Review of a minibinder against Coxiellaceae Blc

The target was the outer membrane lipoprotein Blc, a lipocalin from a Coxiellaceae bacterium.

Target sequence: MIHCWVKRLVYCCLLSLCFSVLASQNTLPLVASNVDLERYMGAWYEVASFPNFFQRGCRCSQAHYQLDGQYVRVLNQCYTGKHNQLKRAKAKAWQAKGALSSQLKIQFFWPFRADYWILYVSPNYQEAIVGSPSRRYLWFLSRTKKISRKRYQHLVSIAERQGYDVKKLHITDQNCQHSQ

Starting minibinder, 94 residues: NKSELIFVLMELLAMLKIVELAAKGDLSDESIEKILSEFAKSAGKKISPKDYELAVAQFGYLAEFLKEHPEDAEEIKATFEENYEEYKEELEEE

The site lay mostly on the target's loops. One presented the nonpolar stretch W110, P111 and F112, followed by R113. Another carried F53 and R56, a third carried R136 and Y137, and a strand contributed K105. The starting binder met this surface with helices 1, 3 and 4. All structures and effects on binding described here came from computation rather than experiment.

1. L12K/Y87R put positive charges into helices 1 and 4. Binder L12 had rested against target F112, while Y87 had packed against target P111 and R113, hydrogen bonding to the proline backbone and to the arginine. The variant ranked lower than the start and could not be placed reliably on the target. Lost nonpolar packing and repulsion from target R113 were both plausible causes.

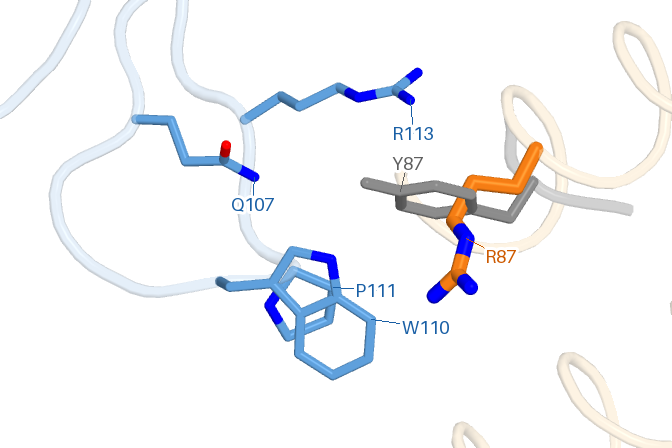
Y87R overlaid on the earlier pose, with the old side chain gray, the new one orange, and target Q107, W110, P111 and R113 blue. Dashes in these pictures mark polar contacts in a single prediction; the text counts only contacts that most of the models share.

2. Q58H/F65H changed helix 3, where Q58 had hydrogen bonded to the backbone of target W110 and F65 had lain against target F53. The modelled interface improved, and this became the best design so far. Binder H58 now packed against target F112, while H65 only grazed target F53 and R56. An imidazole ring may have suited the aromatic loop, although neither mutation was tested alone.

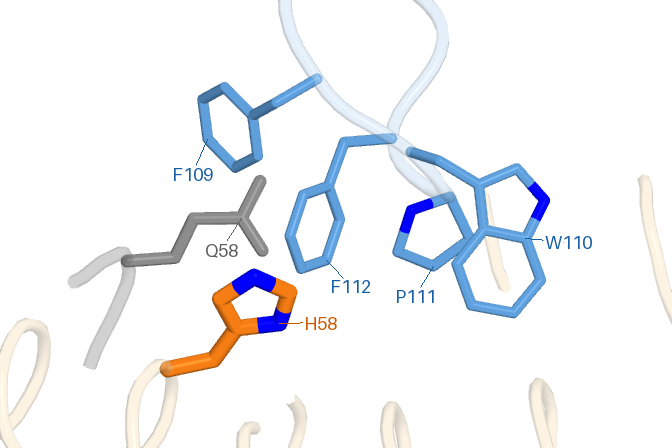
Q58H beside target F109, W110, P111 and F112.

3. E82I/N83K replaced two neighbours on helix 4. Binder E82 had formed a salt bridge with target R136, and N83 a hydrogen bond with the backbone of target R113. Predicted binding was far worse, and no dependable complex emerged. Removing an acid and adding a lysine probably made the helix a poorer match for these arginines.

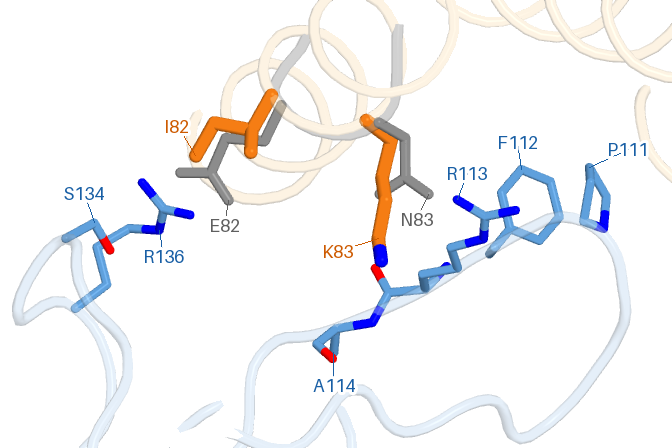
E82I/N83K overlaid on the earlier pose, near target F112, R113 and R136.

4. E75F/N83L made two helix 4 positions hydrophobic. Binder E75 had packed against target F53 and Y137 and hydrogen bonded to the tyrosine, while N83 had bonded to the target R113 backbone. This design ranked far lower, with its placement uncertain. Neither new side chain could form those hydrogen bonds, which may explain the loss.

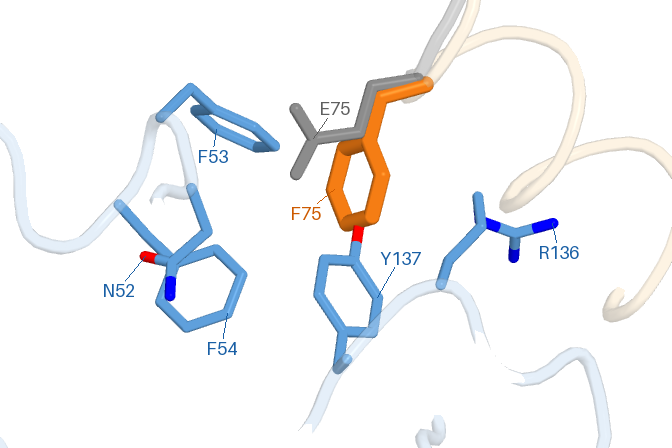
E75F superposed on the earlier pose, among target F53, R136 and Y137.

5. D72E/A78K lengthened an acid and added a base on helix 4. Binder D72 had contacted target F53 and paired with R56, and A78 had just reached target R136. The modelled interface deteriorated sharply, leaving no clear binding mode. The longer acid may have fitted poorly, or the lysine may have repelled target R136.

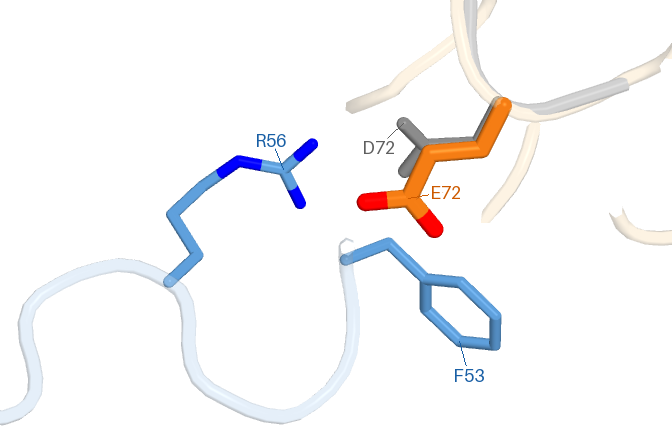
D72E on the earlier pose, beside target F53 and R56.

6. E75D/E90K shortened the binder glutamate that met target F53 and Y137 and reversed the charge of the one paired with target R113. The variant was predicted to bind far worse, and its contacts could not be assigned. A lysine facing an arginine was a likely penalty, and aspartate may also have fallen short of the tyrosine.

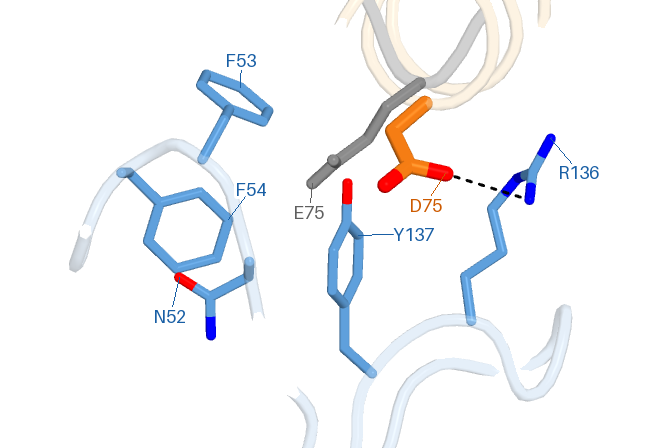
E75D with target F53, R136 and Y137.

7. E4D/E75Q shortened helix 1 residue E4, which had touched target W110, and neutralized binder E75 beside target F53 and Y137. It ranked lower. Binder D4 made no lasting contact. Q75 packed against target N52, F53 and Y137 and bonded to the F53 backbone, while binder T79 took over the hydrogen bond to Y137. These new contacts apparently did not offset what was lost.

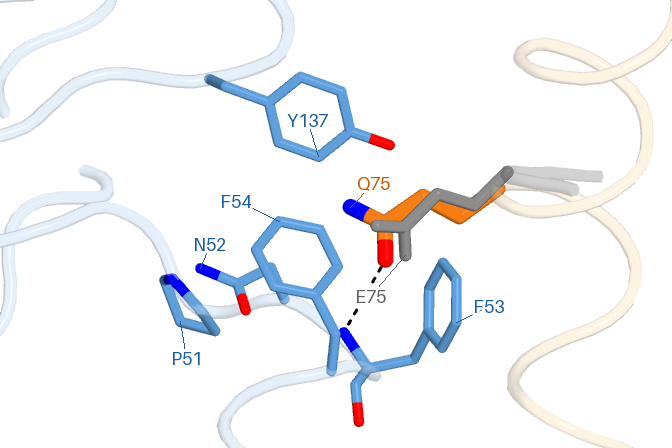
E75Q near target N52, F53 and Y137.

8. H69D/E75I altered a binder loop histidine that had leaned on target R56, along with the glutamate bonded to target Y137. Predicted binding fell steeply, with no trustworthy placement. An aspartate near an arginine might have been attractive, but isoleucine could not keep the tyrosine hydrogen bond, and its branching may have strained the helix.

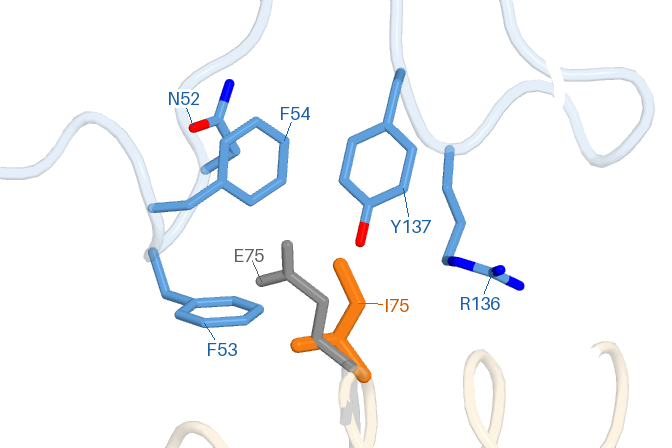
E75I laid over the earlier pose, with target F53, R136 and Y137.

9. E75Q alone swapped acid for amide at the binder position contacting target F53 and Y137. The design was predicted to bind worse. Q75 still packed against both rings and bonded to the target F53 backbone, but the hydrogen bond to Y137 was gone. Since the two side chains are similar in size, this suggested a preference for the carboxylate itself.

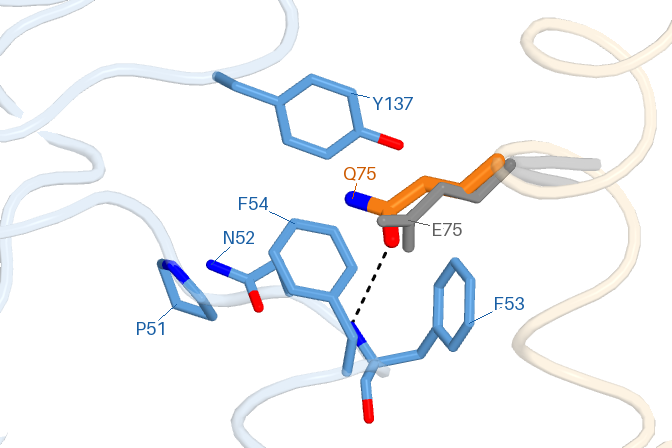
E75Q among target P51, N52, F53, F54 and Y137.

10. H69W/D72Q changed two binder contacts with target R56: the loop histidine's packing and the aspartate's salt bridge. The pair ranked far lower and gave no credible arrangement of the complex. Loss of the negative charge was a likely cause, though the bulky tryptophan could have contributed.

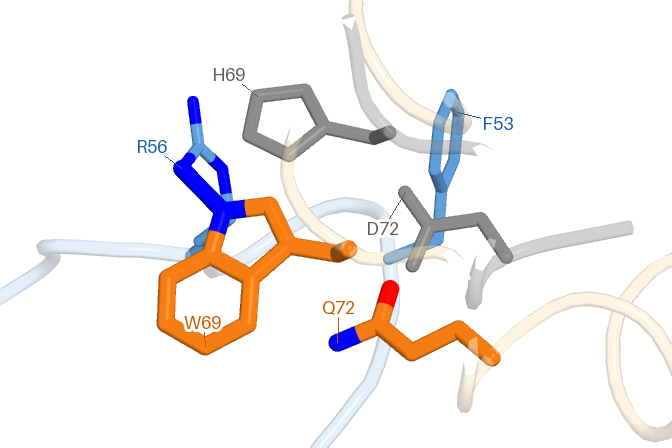
H69W/D72Q beside target F53 and R56.

11. H58V/D72M placed nonpolar side chains where binder H58 had met target F112 and D72 had met target F53 and R56. The modelled interface deteriorated greatly, and the binder's position was unresolved. Methionine could not supply a salt bridge, and valine probably lacked the histidine's reach.

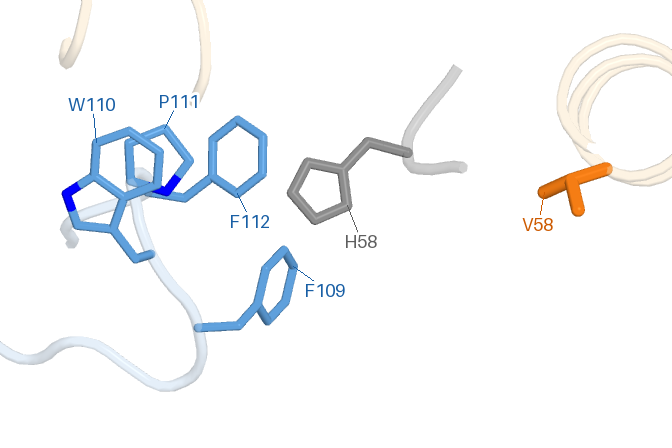
H58V overlaid on the earlier pose, near target W110, P111 and F112.

12. A78E/Y87E added acids to helix 4, at the alanine that had brushed target R136 and the tyrosine that had engaged target P111 and R113. The variant was predicted to bind far worse, without a settled orientation. Charge complementarity with the arginines seemingly could not replace the tyrosine's packing and hydrogen bonds, although the two effects were not separated.

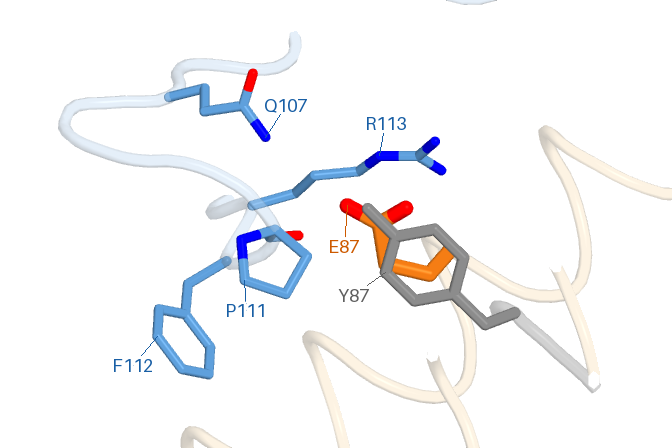
Y87E on the earlier pose, with target P111, F112 and R113.

13. H69F/Y87M replaced the binder histidine beside target R56 and the tyrosine against target P111 and R113. The result ranked far lower, with no reliable contacts to inspect. Methionine kept some nonpolar bulk but lacked the ring and hydroxyl, which may have mattered alongside the loop change.

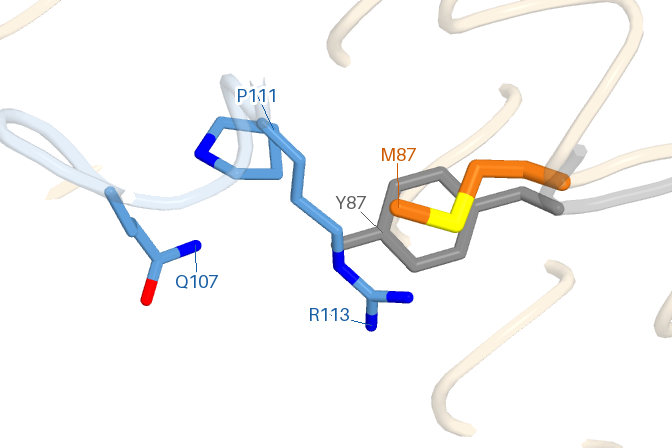
Y87M near target Q107, P111 and R113.

14. E75M/A78Q changed the binder glutamate at target F53 and Y137 and the alanine at the edge of target R136. Predicted binding was much worse, and the docking was uncertain. Losing the carboxylate again offered an explanation, though a cost from the glutamine could not be excluded.

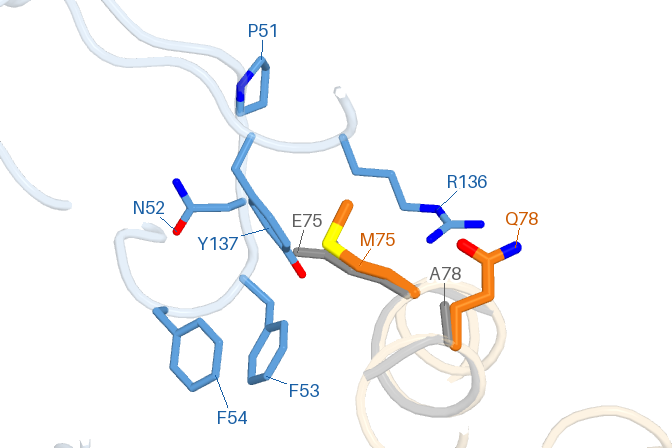
E75M/A78Q with target F53, R136 and Y137.

15. T79F put an aromatic ring on helix 4, where threonine had only skimmed target R136 and Y137. It ranked far higher than the step 2 design and became the best design so far. Binder F79 packed against target F112, R113 and A114, and binder E11 gained a contact with F112. The ring probably filled underused space, burying nonpolar surface without sacrificing a polar interaction.

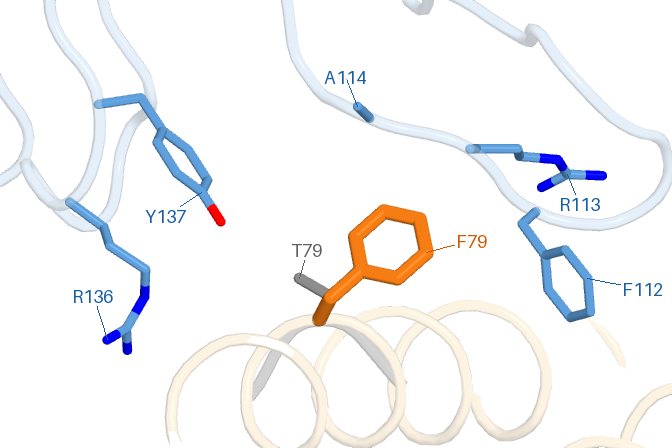
T79F among target F112, R113, A114, R136 and Y137.

16. D72Q, now alone, neutralized the binder aspartate that had touched target F53 and formed a salt bridge with R56. The modelled interface deteriorated severely, and no convincing complex remained. This isolated position 72 as sensitive, most likely because of its charge, although glutamine is also longer.

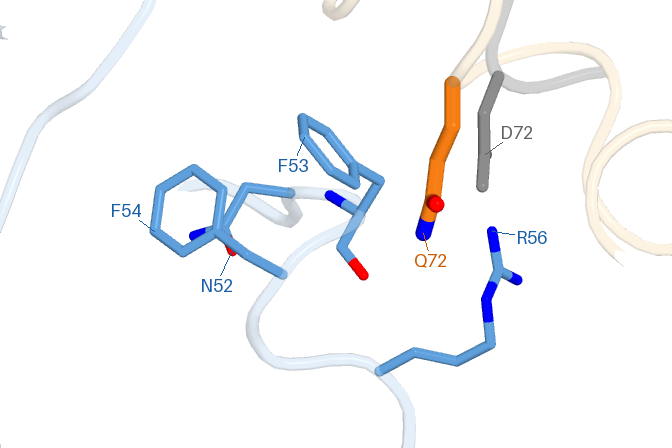
D72Q superposed on the earlier pose, near target F53 and R56.

17. I47G/D51Q changed a binder loop residue with no persistent target contact and a helix 3 aspartate that had lightly touched target W110. The variant was predicted to bind better, and both mutations were kept. Binder Q51 packed against target W110, G47 stayed out of contact, and binder E11 lost its contact with target F112. The longer, neutral glutamine may have covered the indole better, but the contacts did not reveal whether glycine contributed.

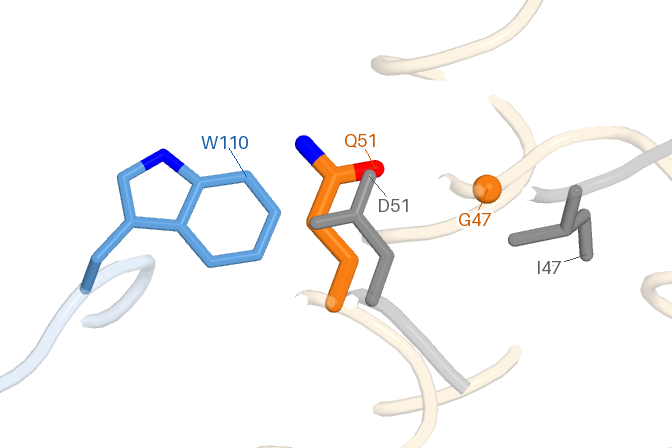
I47G/D51Q with target W110.

18. L54A trimmed a helix 3 leucine that by then made only marginal contact with target W110. The ranking was essentially unchanged, and the mutation was not carried forward. Binder A54 had no stable target contact, suggesting that the leucine had added little in this design.

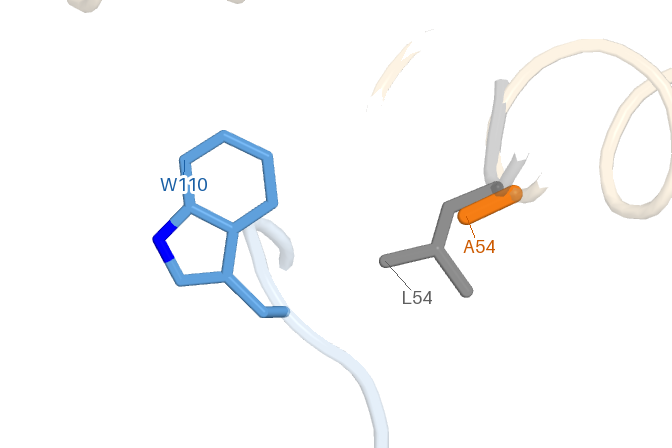
L54A beside target W110.

The best design overall came from step 17 and carried I47G/D51Q/Q58H/F65H/T79F. It ranked far higher than the start, and its interface was predicted with confidence.

Final sequence: NKSELIFVLMELLAMLKIVELAAKGDLSDESIEKILSEFAKSAGKKGSPKQYELAVAHFGYLAEHLKEHPEDAEEIKAFFEENYEEYKEELEEE

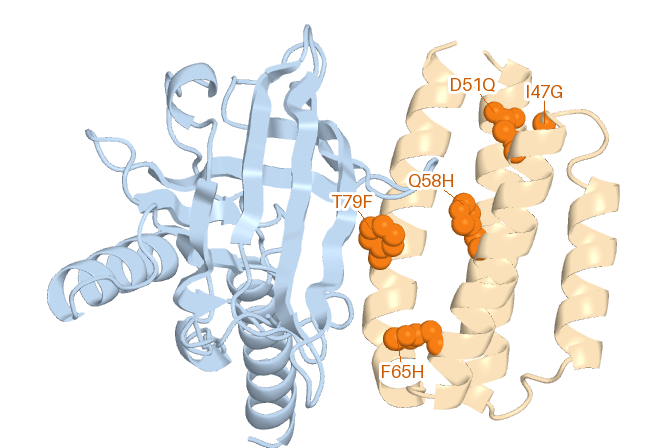
The final complex, with the target pale blue, the binder pale orange and side chains that differ from the start as orange spheres.

The predictions favored a binder that covered the target's aromatic loop with nonpolar surface. Binder L12, M15, H58, F79 and F80 surrounded target F112, while E4, V8 and Q51 lay against target W110. A large aromatic side chain at binder position 79 gave the only gain traced to a single mutation. H58 and Q51 each arrived in a favorable pair, and position 54 tolerated alanine.

Around that core, the predictions favored acids along helix 4 facing the target's bases: binder E71 and D72 with target R56, E82 with R136, E86 with K105, and E90 with R113. The clearest evidence supported aspartate at 72, along with glutamate at 75, which in the final model hydrogen bonded to target Y137 and the F53 backbone. Binder N83 and Y87 also appeared worth keeping for their hydrogen bonds to the target backbone, though they were changed only in pairs. The changes to avoid were neutralizing D72 or E75 and, less certainly, placing positive charges opposite the target's arginines or trading hydrogen-bonding side chains for purely hydrophobic ones.